A helical minibinder against the sulfur carrier protein ThiS

The target was ThiS from Methylophaga: MTSNQQVIELNGESIDATDVSSVADLIEQKNMTGGRFVVVVNDEVVPKSSWAQTSINAGDKVDIMSPISGG

The starting binder had 92 residues: SIAEVLKEIIKTFIEILREMKRNGGPELEKIVMKYVRELLRIVKVIRKESKSKKLQLLADQLIEIVIILAFEDEEGDLETIIEKFEAILKQL

Here is the predicted structure of the unmutated complex.
């Protein structure tokens, strides 16, 4: 059985997301649990309450946005 | 200009948030999320293309407010969010 490679665009860069099923999985993989940021998948904002229910699929465009300068 | 577009979107969004505070529901929540999407699109443009330091700082402030909305923070009541948007309008 060949594994399905899953590539997504994260913040404009292609990354391997083969083991990522949901937004929650992506956040955990990036070690961002507990951080404060906005997640956008295919131009749709994903509230934190929806991270576990929002699927990540091959070809998805994901943006994780936080303040750059801190104001 | 990007500043004028941002100003008009924020003005409309404040009115939507006031209505959400008075009588919110699923339909209005969808409209709120549409405006959050538009604000984030504008932030991306500012971060990528604007040479205005003022707009860059306002983009950071906008992201902070959107984080409050997206995280459903215990301190993120709508009146406080509206006040933060009004403060941004004064800077525009």
């Amino acid at each position: 059985m060949t594994s399905n490679q899953q590539v997504i665009e994260l913040n404009g860069e292609s990354i391997d997301a083969t083991d990522v099923s949901s937004v929650a999985d992506l956040i955990e993989q990036k070690n961002m649990t507990g951080g404060r940021f906005v997640v956008v998948v295919n131009d749709e904002v994903v509230p934190k309450s929806s991270w576990a229910q929002t699927s990540i699929n091959a070809g998805d465009k994901v943006d994780i946005m936080s303040p750059i300068s801190g104001g | 200009s990007i500043a004028e577009v941002l100003k008009e979107i924020i003005k409309t969004f404040i009115e939507i948030l006031r209505e959400m505070k008075r009588n919110g529901g699923p339909e209005l929540e969808k409209i709120v999320m549409k405006y959050v999407r538009e604000l984030l699109r504008i932030v991306k443009v500012i971060r990528k293309e604007s040479k205005s330091k003022k707009l860059q700082l306002l983009a950071d402030q906008l992201i902070e407010i959107v984080i409050i909305l997206a995280f459903e923070d215990e301190e993120g009541d709508l009146e406080t969010i509206i006040e933060k948007f009004e403060a941004i309008l004064k800077q525009l």

The site combined strand residues of the target, including V38, D63 and M65, with the loops around R36, V45 and P67 and the helical residues K48 and W51. The binder covered it with its second and third helices. No experiments were used; all structures and binding effects were computational predictions. Each variant was made from the best design so far, the incumbent, and compared with it.

With K to E at position 44, E to L at 64 and I to K at 67, the predicted complex was far weaker. No reliable pose emerged. Binder K44 had formed a salt bridge with target D63, and binder I67 had rested on target R36, F37, V38 and P67. Like charges and a lysine in a largely nonpolar patch were plausible causes, but could not be separated.

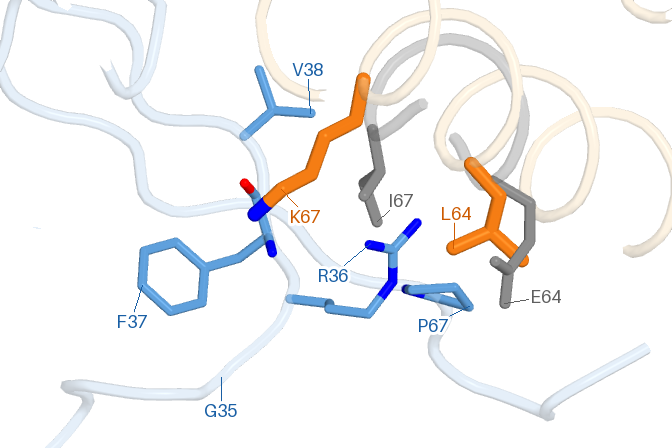
I to K at 67 and E to L at 64, overlaid on the earlier pose near target R36, F37, V38 and P67, with old side chains gray, new ones orange and target residues blue. Each close-up shows one of several predicted models, with close polar atoms joined by dashes; only those that persist from model to model count as bonds in the text.

Against the incumbent, E to F at position 64 was predicted to bind about equally well. The ring kept the glutamate's contact with target P67 and also reached G70, apparently to little effect. The starting design stayed.

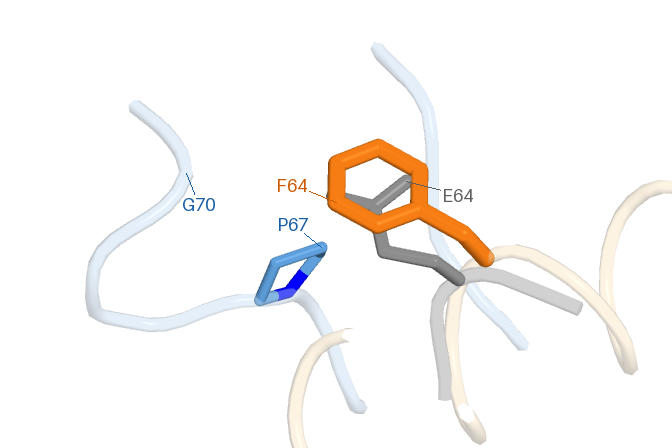
E to F at 64, with target P67 and G70.

V to A at position 43, I to F at 67 and D to S at 73 amounted to a large predicted loss, with no dependable pose. Binder V43 had only grazed target M65, and binder D73 had no steady partner. Suspicion therefore fell on the bulky ring replacing the well-packed I67, although it was not tested alone.

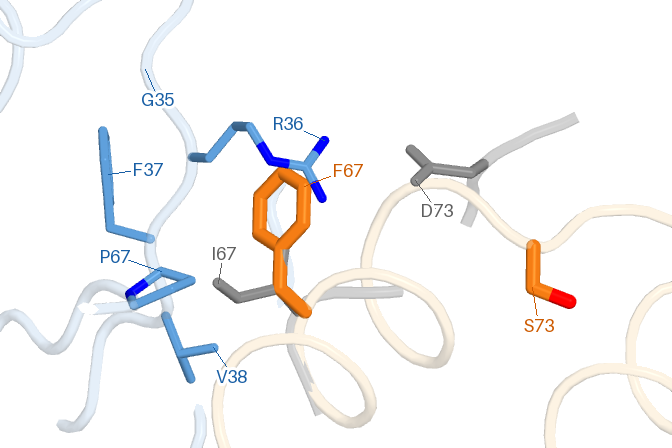
I to F at 67 and D to S at 73, with target R36, F37, V38 and P67.

When L to R at position 57 was made, modelled recognition continued essentially unaltered. The leucine had touched target G71, whereas the arginine found no lasting partner, and binder R37 stopped packing against target E44. Neither contact seemed to matter much, and the incumbent stood.

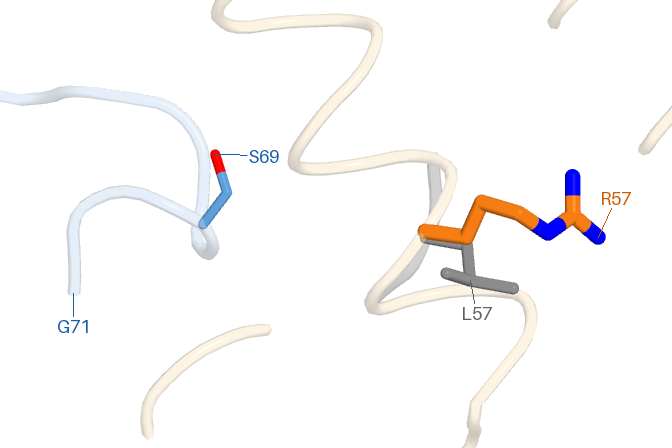
L to R at 57, with target S69 and G71.

K to L at position 44 read as a probable loss in computed affinity. Leucine still lay against target M65 but could not form the salt bridge to D63. Packing of binder M33 on target V45 and binder R37 on target E44 also lapsed. This single substitution suggested that the lysine's charge mattered as well as its hydrocarbon stem.

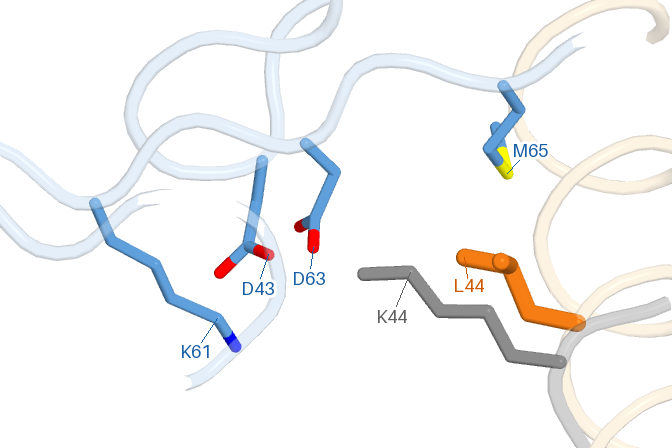
K to L at 44, with target D63 and M65.

The variant with I to T at position 68 was predicted to be on par with the incumbent and was set aside. Both side chains merely brushed target R36, as suited a peripheral position. Binder L40 gained contact with target V38, while binder R37 lost its packing on target E44.

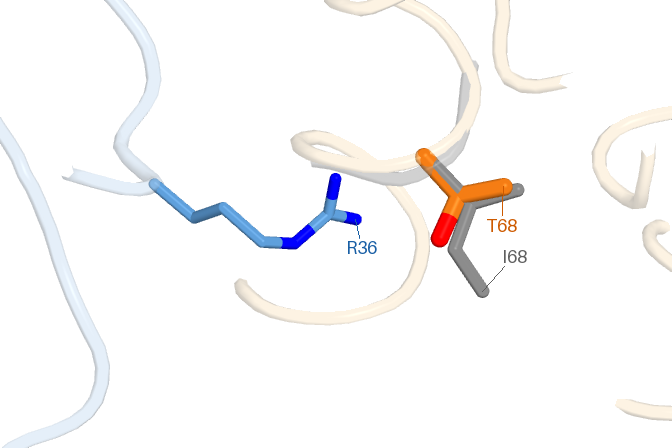
I to T at 68, with target R36.

With L to W at position 40, R to W at 47 and D to Y at 60, the modelled complex was weaker. Binder L40 had lain on target M65, while binder R47 and D60 had hydrogen-bonded to the backbone of the target's tail, at S66 and at I68 and S69 respectively. The aromatics may have crowded this surface, but no trustworthy pose was available to show it.

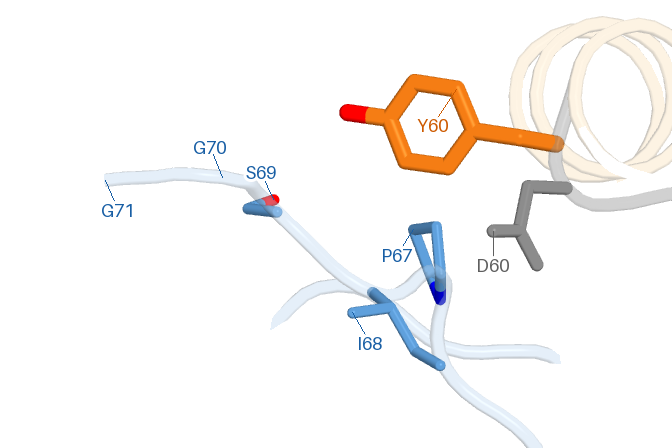
D to Y at 60, with target P67, I68 and S69.

Compared with the incumbent, L to H at position 57 was expected to bind about as well. Like arginine, histidine gave up the contact with target G71, further evidence that this position contributed little. It was not retained.

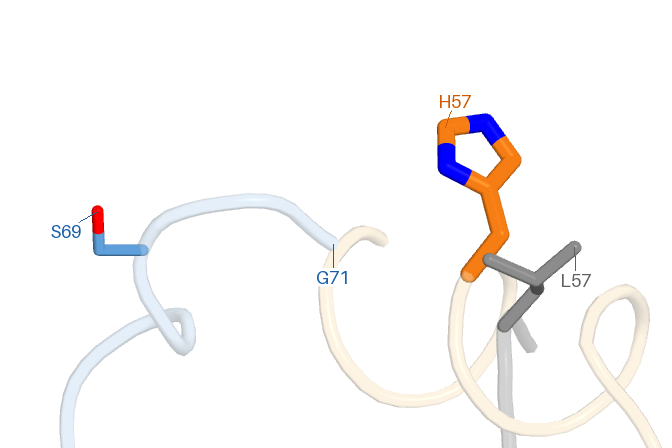
L to H at 57, with target S69 and G71.

R to Y at position 47, I to L at 63 and I to M at 67 counted as a predicted setback. The methionine kept the isoleucine's partners, and the leucine added target V38. The tyrosine still touched target I68 but lost the hydrogen bond to the S66 backbone. That loss or a poorer fit of the reshaped side chains could have been responsible; more contact had not meant a better design.

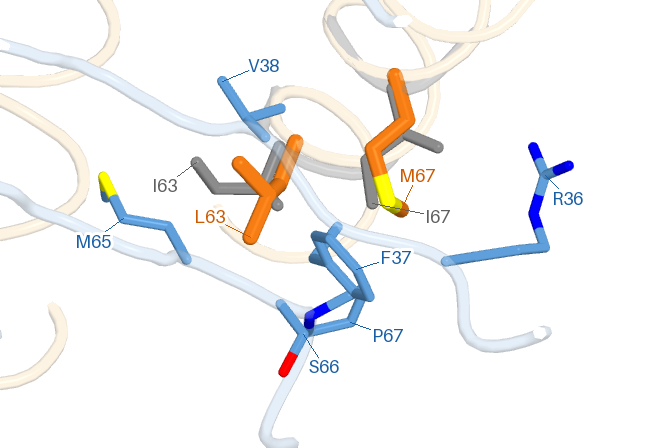
I to M at 67 and I to L at 63, with target R36, F37, V38, M65, S66 and P67.

After R to S at position 47, D to P at 60 and F to N at 71, predicted recognition was about the same. The serine and proline surrendered the hydrogen bonds to the target's tail, and binder A70 lost its backbone bond to target K48. The asparagine gave up the ring's packing on target R36 and W51 but bonded to the backbone of F37 and K48, while binder E72 paired with target R36. Gains may have offset losses, and the starting design remained the incumbent.

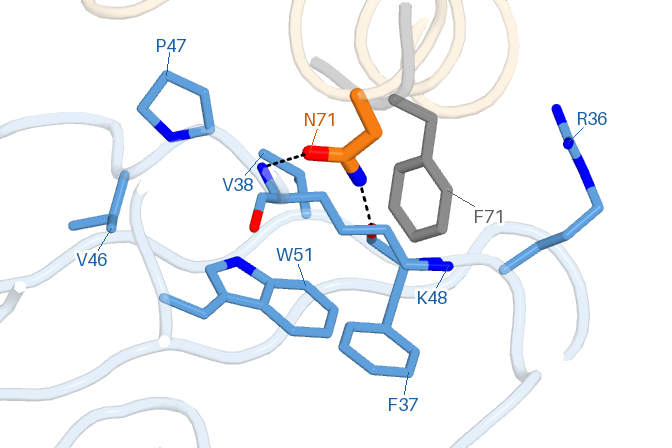
F to N at 71, with target R36, F37, K48 and W51.

F to W at position 71 represented a likely gain in computed affinity and became the incumbent. Tryptophan preserved the packing on target R36, K48 and W51, extended it to G35, and hydrogen-bonded to the backbone of F37. Its indole NH, a donor that phenylalanine lacks, offered a reasonable explanation. Binder L40 also reached target V38.

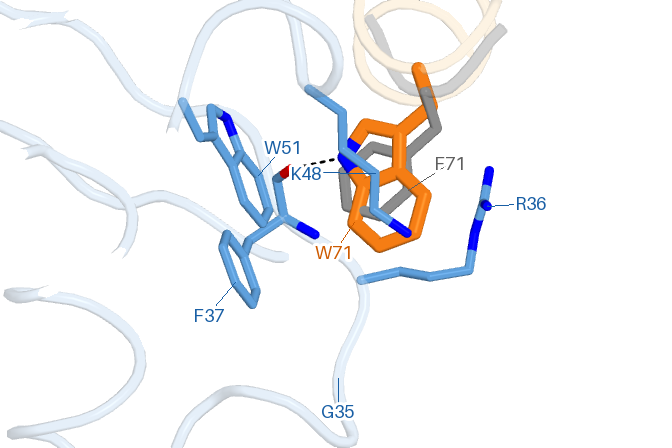
F to W at 71, with target G35, R36, F37, K48 and W51.

The variant with V to L at position 36, D to N at 60 and I to V at 63 was predicted to be tighter than the incumbent, and replaced it. In the tryptophan design, binder D60 had only packed on target P67; the asparagine instead lay against target I68 and bonded to its backbone. The leucine had less contact with target V45, and the valine let go of M65 while keeping S66 and P67. Binder M33 gained contact with target P47, and binder I67 with target V38 and P67. No single substitution could be credited.

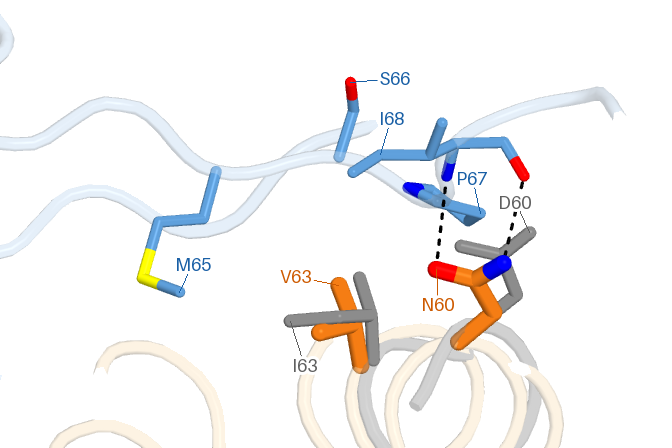
I to V at 63 and D to N at 60, with target M65, S66, P67 and I68.

With W to Q at position 71, the predicted complex was tighter, and glutamine was carried forward. It relinquished packing on target G35, R36 and W51, but kept K48 and hydrogen-bonded to the backbone of both G35 and F37. Binder A70 replaced I67 against target V38. Satisfying the loop's backbone appeared to be worth more than covering it with a ring.

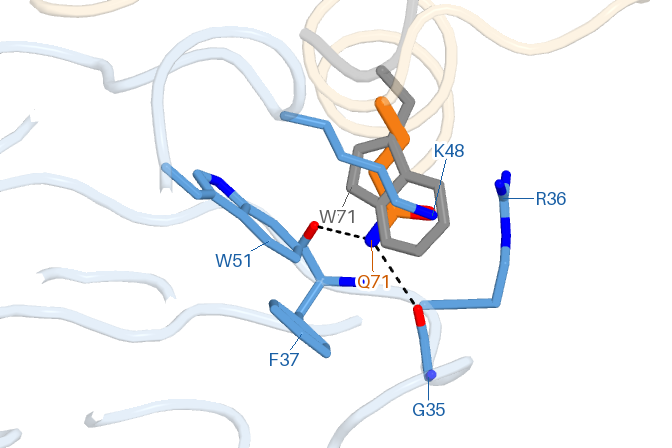
W to Q at 71, with target G35, R36, F37, K48 and W51.

Against the incumbent, M to Y at position 33, V to I at 43 and Q to W at 71 were predicted to bind worse. The tyrosine touched target P47 as well as V45, while the isoleucine made poorer contact with M65 than valine had. Tryptophan recovered its packing but lost the bond to target G35. The result agreed with the preceding comparison, though the other substitutions may have contributed.

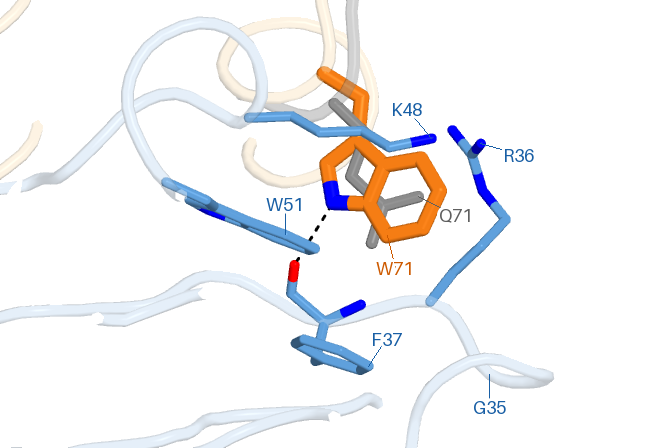
Q to W at 71, with target G35, R36, F37, K48 and W51.

L to A at position 40, I to S at 67 and A to Q at 70 proved a large loss in predicted binding. The alanine left target V38 and scarcely reached M65, the serine lost P67, and the glutamine lay on V45 and P47 instead of V38. Binder N60 also lost its bond to target I68. Together, the substitutions seemed to dismantle the nonpolar center of the interface.

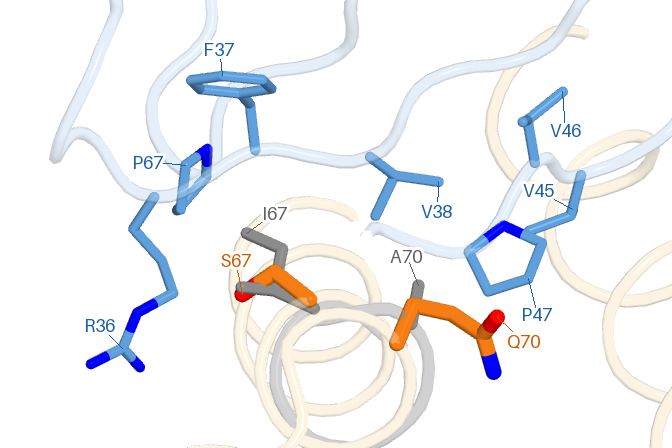
A to Q at 70 and I to S at 67, with target R36, F37, V38, V45, P47 and P67.

When L to D at position 36, R to V at 37 and Q to V at 71 were made, modelled recognition deteriorated. The aspartate had no stable contact, valine 37 could not sustain the salt bridge to target E44, and valine 71 touched target V38 without bonding to G35 or F37. Binder M33, N60 and V66 also lost interactions. The missing polar pairings were a likely cause, but their shares were unresolved.

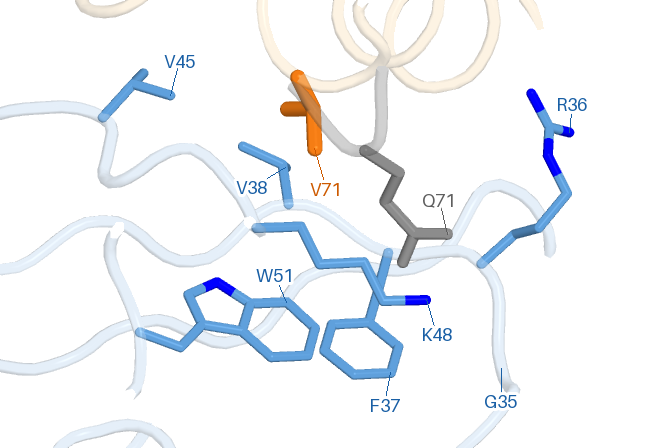
Q to V at 71, with target G35, F37, V38 and K48.

The best design carried V to L at position 36, D to N at 60, I to V at 63 and F to Q at 71. It had a confidently modelled interface and was predicted to bind far better than the start: SIAEVLKEIIKTFIEILREMKRNGGPELEKIVMKYLRELLRIVKVIRKESKSKKLQLLANQLVEIVIILAQEDEEGDLETIIEKFEAILKQL

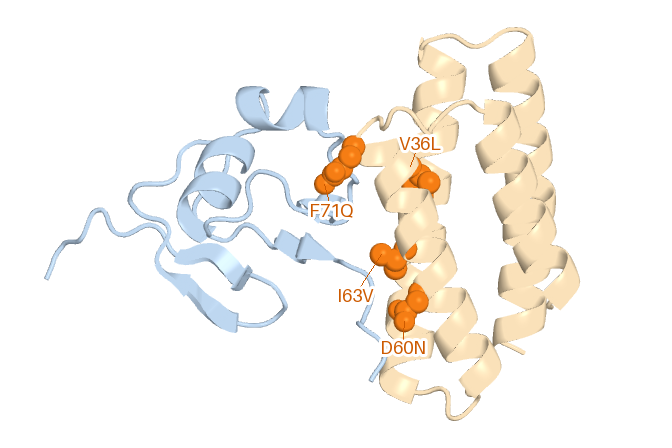
The final complex, with the target pale blue, the binder pale orange and the side chains that differ from the start as orange spheres.

The predictions favored a nonpolar center bordered by specific polar partners. Binder L40, V43, V63, V66, I67 and A70 covered target V38, M65 and P67 with modest aliphatic side chains. Variants that put charged, aromatic or much smaller residues at 40 or 67 fared poorly, though always alongside other substitutions. Beside this center, the models favored lysine at binder position 44 opposite target D63, and the best design retained binder R37 opposite target E44.

The clearest preference was at binder position 71, where a hydrogen-bond donor, best of all glutamine, could engage the target backbone at G35 and F37. Binder R47 and N60 held the backbone of the target's tail, although their separate value was not established, and positions 57, 64 and 68 tolerated the changes tried. On these predictions, the things to avoid were removing the salt bridges, reshaping the aliphatic center drastically, and adding bulk at the expense of backbone hydrogen bonds.